Sequence changes in a minibinder against LuxU

The target was the Vibrio phosphorelay protein LuxU: MIADTSADVIPILIDHYVEESALRLSNITEAMNSKNVEQLEFETHTLGSAAFALGNRALAELAREIEKQCLQKQFDVALDRIPLLLSLAKRSIDALVMRKDLGFIDA

Starting binder: NHKLSASEIVRKLIKLLIKIAINIIEEYERRIEEAEEEGDEEGKRALFEELIDLIIFLMPLFGRLIKKVLRKDKEAQQ

A model of the two together, with the target as the first chain:
Amino acid sequence: MIADTSADVIPILIDHYVEESALRLSNITEAMNSKNVEQLEFETHTLGSAAFALGNRALAELAREIEKQCLQKQFDVALDRIPLLLSLAKRSIDALVMRKDLGFIDA
Amino acid sequence: NHKLSASEIVRKLIKLLIKIAINIIEEYERRIEEAEEEGDEEGKRALFEELIDLIIFLMPLFGRLIKKVLRKDKEAQQ
């Protein structure tokens, strides 16, 4: 829990995470469409690492599972799971933004 | 229209990022201890490598955030 000294800047960190995650998700979509498994591996690793740091455990776990499937050359399985990853990421990011807005800082 | 102190924001962000890093380290310490208790030496090594990779991978993300805050302050001073 990081509530007592950092509450003022948590929204700044969340906004940055949202921006970075949006880039990862866009690149994941491109990698899926072009079947670029090396890019997919990199982007799911990046998405998962950031999600883990922010405490988004469900997203981090799924992203790491997909990355592992890419590493194990199980490309069809990995690609089939990308729509689930995109849906979970959107829901989890929207939920995080909602919590930020409900505890919002007026500027 | 620039009421925020950039130095205060940066200081608080650095403290927050350090707390996040400490929390990650503590979680991996627990997982490594569990692997050691099971005698899983390969698992213990893999967890340590994951921790190092995670920390290295997060450094540019944190750095970009700090630079963004400093850049906004410099632009406001012009």

All structures and binding outcomes below were computed, and none was measured.

(1) The changes p.Lys12Tyr, p.Glu27Val, p.Arg64Gln and p.Leu65Phe sharply decreased predicted affinity, leaving the starting binder as the baseline. Binder Lys12 and Glu27 (helix 1) and Arg64 (helix 2) had formed salt bridges with target Asp8, Arg57 and Glu20, respectively, while binder Leu65 lay against target Leu13 and His16. The mutant could not be placed reliably, possibly because those complementary charges were gone.

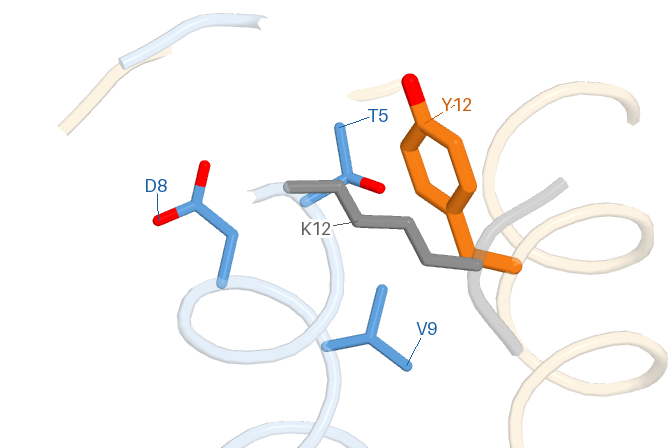
The p.Lys12Tyr change near target Thr5, Asp8 and Val9, with the old side chain gray, the new one orange and target residues blue. Only one of the repeated predictions is pictured each time, with dashes for its possible hydrogen bonds; a bond that most other predictions lack is treated as absent in the text.

(2) With p.Tyr28His, p.Leu58Val, p.Leu61Ala and p.Leu65Val, predicted binding was far weaker. Binder Tyr28 had rested on target Phe52, and the helix 2 leucines had covered target Leu13, His16, Glu20, Ala50 and Ala53. No dependable binding arrangement emerged; the smaller side chains probably left this surface underfilled.

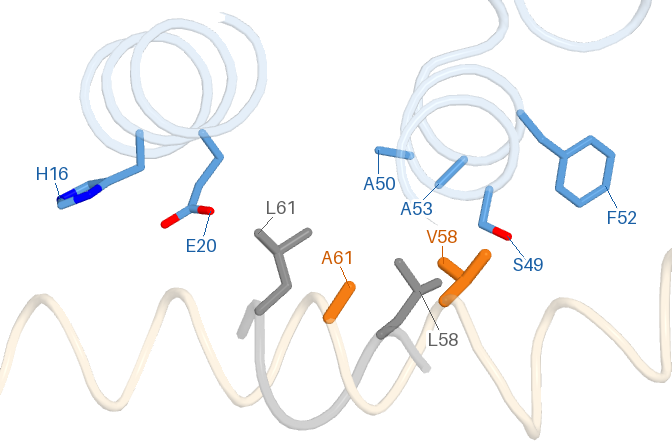
The p.Leu58Val and p.Leu61Ala changes near target His16, Glu20, Ala50 and Ala53.

(3) Combining p.Phe57Asp and p.Leu61Met in helix 2 increased predicted affinity, and this mutant became the baseline. Binder Phe57 had leaned on target Phe42, His45 and Thr46, whereas aspartate hydrogen-bonded to target His45 and Ser49, suggesting that this patch suited a polar partner. Binder Met61 kept leucine's backbone hydrogen bond to target His16 and its contact with Ala50. Neither change was tested alone.

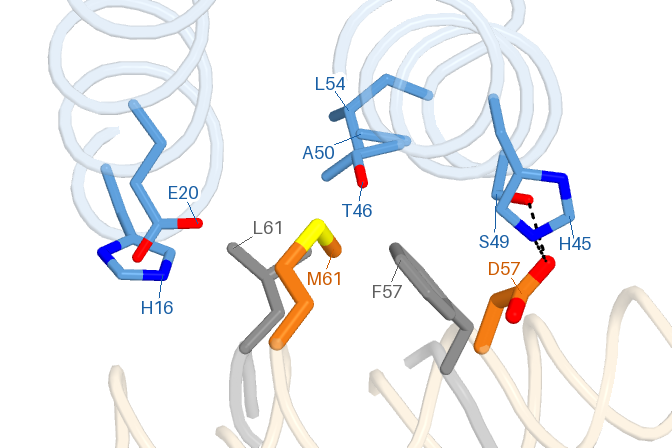
The p.Leu61Met and p.Phe57Asp changes near target His16, His45, Ser49 and Ala50.

(4) The p.Asn23Arg, p.Asp53Ser mutant was predicted to bind more tightly and was carried forward. In helix 1, binder Asn23 had lacked a steady partner, but the longer arginine lay against target Phe104 and hydrogen-bonded to its backbone. Binder Lys19 and Ile20 also gained contact with target Ile105, so engaging the target's C-terminal loop plausibly helped. Binder position 53 only grazed target His45 before and after.

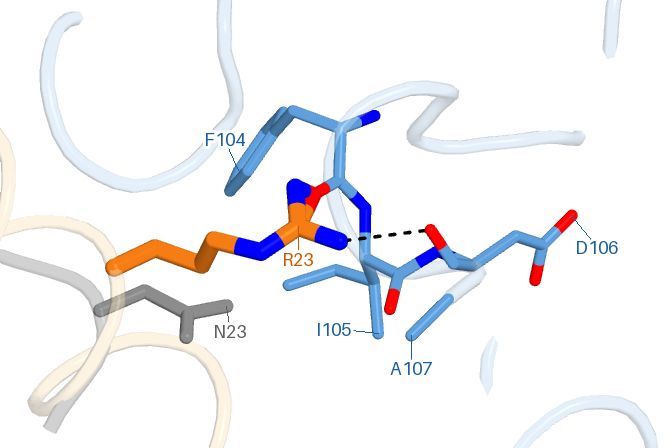
The p.Asn23Arg change beside target Phe104 and Ile105.

(5) Predicted affinity was essentially unchanged by p.Lys3Pro and p.Leu4Met, and the baseline was retained. In the binder's N-terminal loop, position 3 had no lasting target contact with either residue. Binder Met4 touched target Val9 as well as leucine's partner, Asp8, without evident benefit.

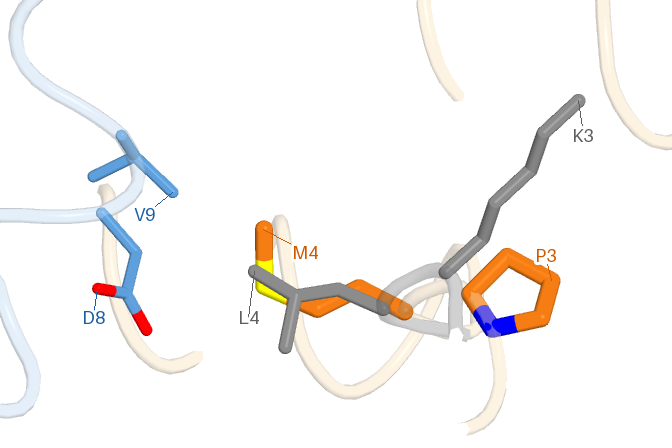
The p.Leu4Met and p.Lys3Pro changes near target Asp8 and Val9.

(6) Predicted binding was weaker after p.Glu27Asp and p.Leu65Lys, which were discarded. Binder Asp27 preserved the salt bridge to target Arg57. Binder Lys65 still met target His16 but lost leucine's contact with target Leu13, a nonpolar neighbor that probably suited a charge poorly. Binder Ile24 and Leu58 also lost contact with target Ala53.

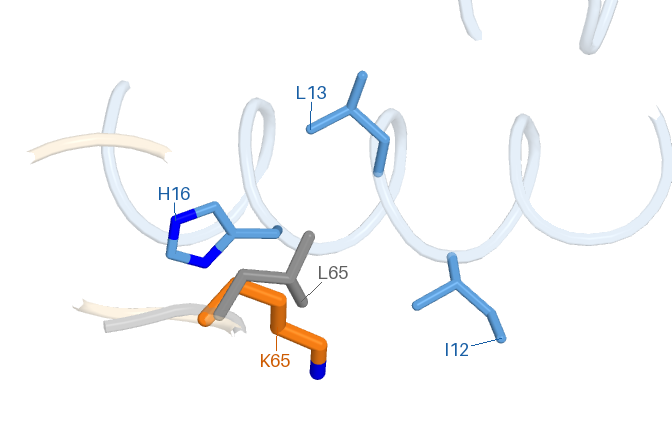
The p.Leu65Lys change near target Ile12, Leu13 and His16.

(7) Introducing p.Ile20Val and p.Glu50Leu decreased predicted affinity relative to the baseline. Binder Ile20 (helix 1) had spanned target Ala53, Phe104 and Ile105; the shorter valine reached only Ala53. Binder Leu50 (helix 2) replaced a salt bridge to target Arg64 with simple packing. Either loss could have contributed.

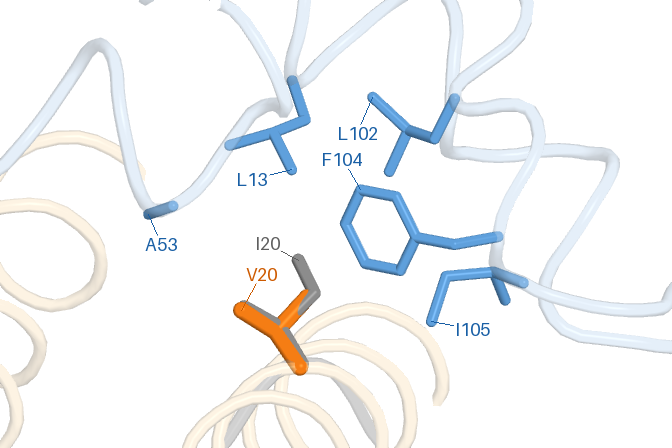
The p.Ile20Val change near target Ala53, Phe104 and Ile105.

(8) A mutant carrying p.Leu4Phe, p.Leu16Phe, p.Leu58Ile and p.Lys68Arg was predicted to bind much more weakly and was set aside. In helix 1, binder Phe16 kept leucine's contacts with target Ser6, Val9, Ile10, Leu13 and Ile105 and added Leu102. However, binder Phe4 and Ile58 made only marginal contact, and binder Arg68 kept the salt bridge to target Glu19 but lost the hydrogen bond to His16. Binder Ile9 and Lys12 lost packing too, perhaps because the bulky ring displaced their helix.

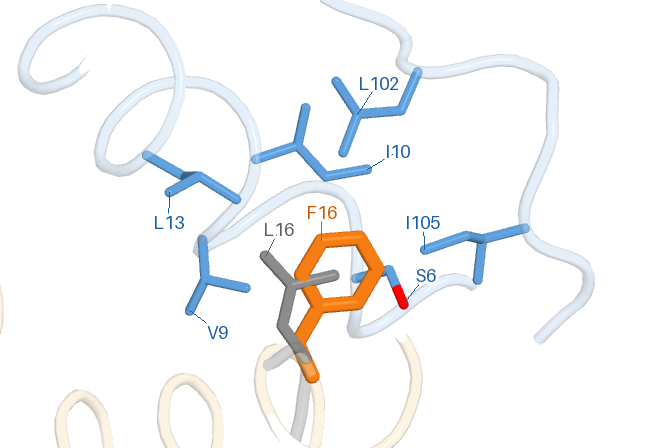
The p.Leu16Phe change among target Val9, Ile10, Leu13, Leu102 and Ile105.

(9) For p.Leu16Tyr with p.Ile20Thr, predicted affinity decreased greatly, so the baseline stood. Binder Tyr16 lost target Val9 and Ile105, and binder Thr20 lost target Phe104 and Ile105. Both changes brought hydroxyl groups to a largely hydrophobic patch, which probably favored nonpolar side chains.

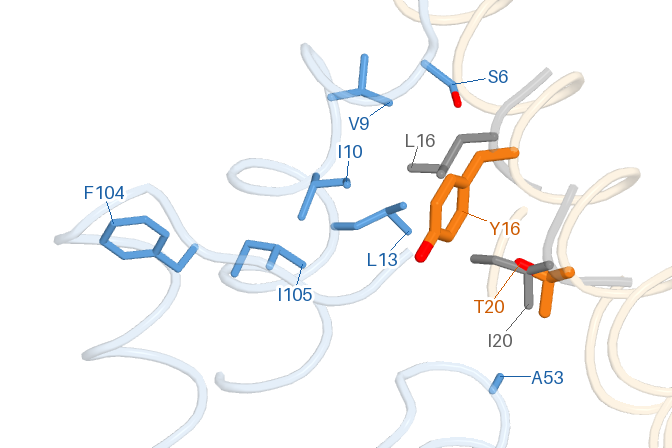
The p.Leu16Tyr and p.Ile20Thr changes near target Val9, Leu13, Ala53, Phe104 and Ile105.

(10) The pair p.Arg23Phe and p.Arg64His gave weaker predicted binding and was not kept. Binder Phe23, whose ring could not donate a hydrogen bond, lost target Phe104, while binder Lys19 and Ile20 lost target Ile105. Binder His64 touched target His16 and hydrogen-bonded to Glu20, probably a poor substitute for arginine's salt bridge.

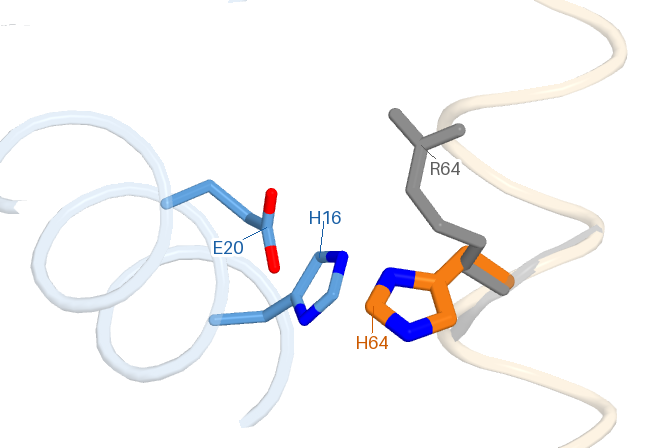
The p.Arg64His change near target His16 and Glu20.

(11) With p.Leu13Ala and p.Leu16Val, the binder was predicted to bind far more weakly than the baseline. Binder Ala13 scarcely reached leucine's partner, target Val9, and binder Val16 only brushed target Ser6, Val9, Leu13 and Ile105. Together with mutants 8 and 9, this suggested that position 16 needed a side chain of about leucine's size.

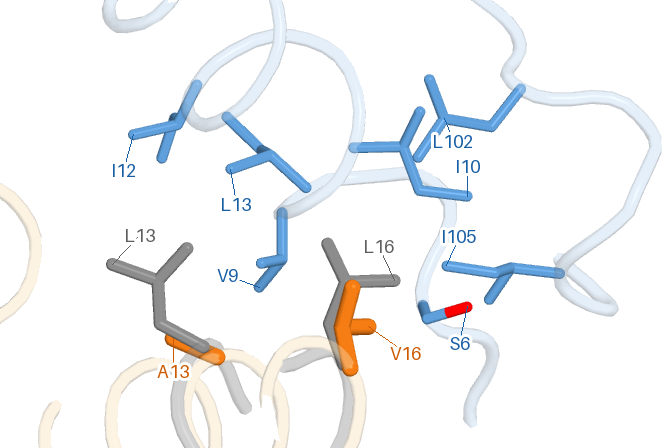
The p.Leu16Val and p.Leu13Ala changes near target Val9, Ile10, Leu13 and Ile105.

(12) Predicted affinity increased with p.Ile22Gln, p.Tyr28Met, p.Leu47Asn and p.Pro60Ala, making this mutant the baseline. Binder positions 22, 47 and 60 had no steady target contact before or after. Binder Met28 only grazed target Phe52 and lacked tyrosine's hydrogen bond to target Arg64. The contacts did not explain the gain, although removing a proline may have steadied helix 2.

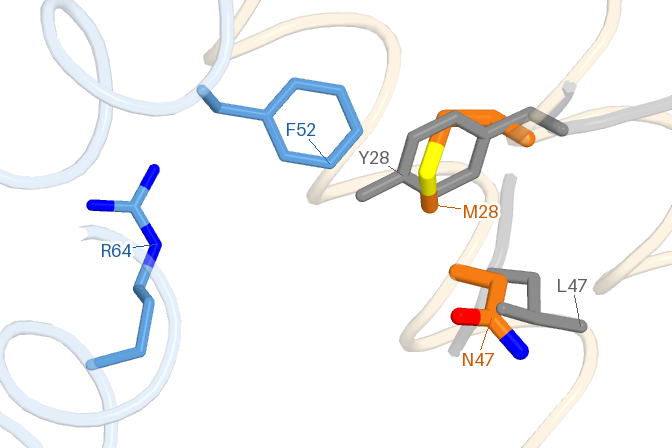
The p.Tyr28Met and p.Leu47Asn changes, with target Phe52 and Arg64.

(13) Predicted binding was much weaker with p.Arg31Pro and p.Arg64Tyr, and both were dropped. Binder Arg31 had only skimmed target Phe52, while binder Arg64 had paired with target Glu20. The mutant's placement was uncertain. Proline may have disrupted helix 1, and tyrosine could not supply the salt bridge.

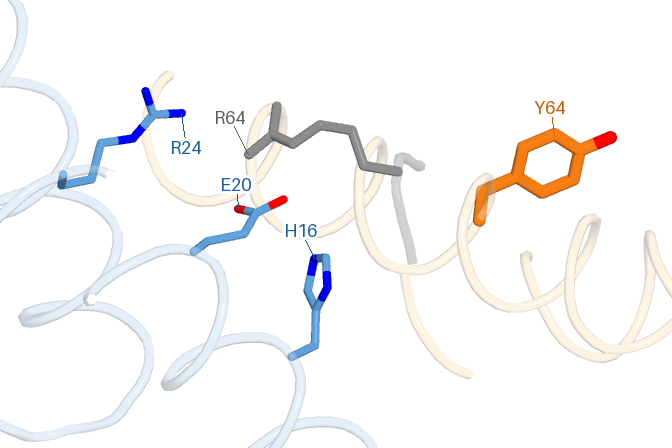
The p.Arg64Tyr change, laid onto the earlier design's pose, near target His16, Glu20 and Arg24.

(14) The changes p.Lys12Met and p.Leu54Trp decreased predicted affinity, leaving the baseline in place. Binder Met12 still touched target Val9 but lost Thr5 and the salt bridge to Asp8. In helix 2, binder Trp54 kept target Phe52 but exchanged Ser49 for Arg64. Its bulk may explain why neighboring binder Ser53 lost the hydrogen bond it made to target His45 in the baseline.

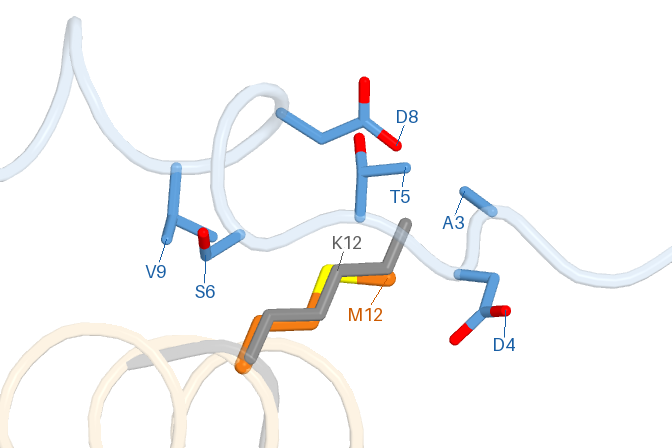
The p.Lys12Met change near target Thr5, Asp8 and Val9.

(15) The p.Arg23Pro, p.Ser53Asp mutant was predicted to bind more weakly and was not adopted. In this baseline, binder Arg23 hydrogen-bonded to the backbone of target Phe52 and Ala53; proline could not, although it still touched target Phe104. Binder Asp53 rested on target His45 without serine's hydrogen bond. These polar losses plausibly outweighed a regained contact between binder Ile20 and target Ile105.

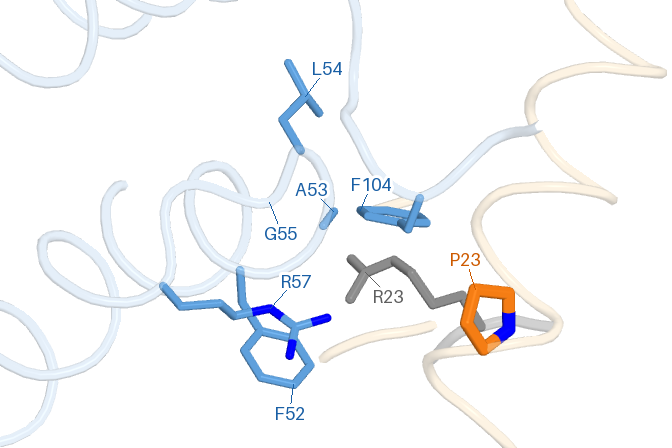
The p.Arg23Pro change near target Phe52, Ala53 and Phe104.

(16) Predicted affinity decreased with p.Arg23Leu and p.Leu58His, so the baseline was kept. Binder Leu23 held none of arginine's target contacts, and binder Leu16 lost target Ile10. Binder position 58 hardly met target Ala53 with either residue. As in mutants 10 and 15, the loss of arginine's hydrogen bonding was a likely contributor.

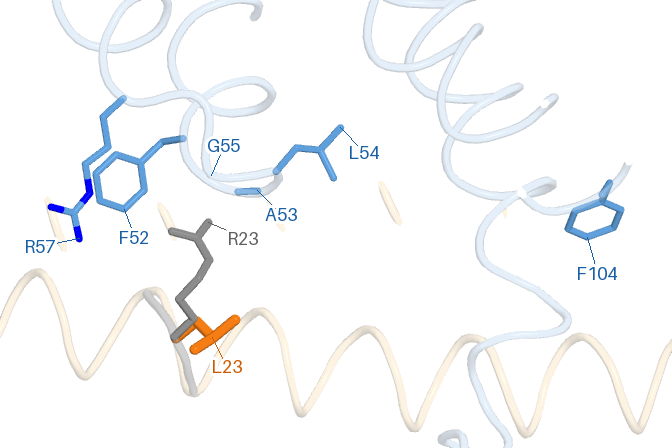
The p.Arg23Leu change near target Phe52, Ala53 and Phe104.

The best design was mutant 12, which also carried the changes from mutants 3 and 4. It had a confidently modelled interface and was predicted to bind far more tightly than the starting binder.

Final binder: NHKLSASEIVRKLIKLLIKIAQRIIEEMERRIEEAEEEGDEEGKRANFEELISLIIDLMAMFGRLIKKVLRKDKEAQQ

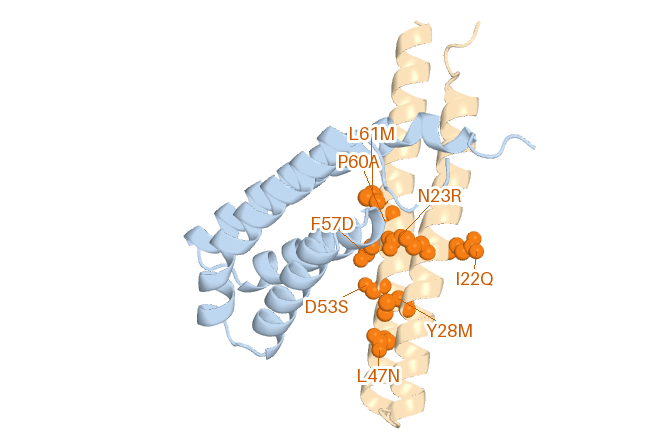
The final complex, with the target pale blue, the binder pale orange and side chains that differ from the start as orange spheres.

Every mutant combined changes, so individual preferences remained inferences. The predictions favored mid-sized aliphatic side chains at the center of the interface: binder Leu13, Leu16 and Leu65 against target Val9, Ile10, Ile12 and Leu13, and binder Ile20, Ile24 and Leu54 against target Phe52, Ala53 and Phe104. Around these, they favored salt bridges from binder Lys12, Glu50, Arg64 and Lys68 to target Asp8, Arg64, Glu20 and Glu19, respectively. They also favored a long hydrogen-bond donor, arginine, at binder position 23, and small polar residues at 53 and 57, facing target His45 and Ser49. They disfavored shrinking the central side chains or making them polar or aromatic, neutralizing the paired charges, and adding proline to helix 1.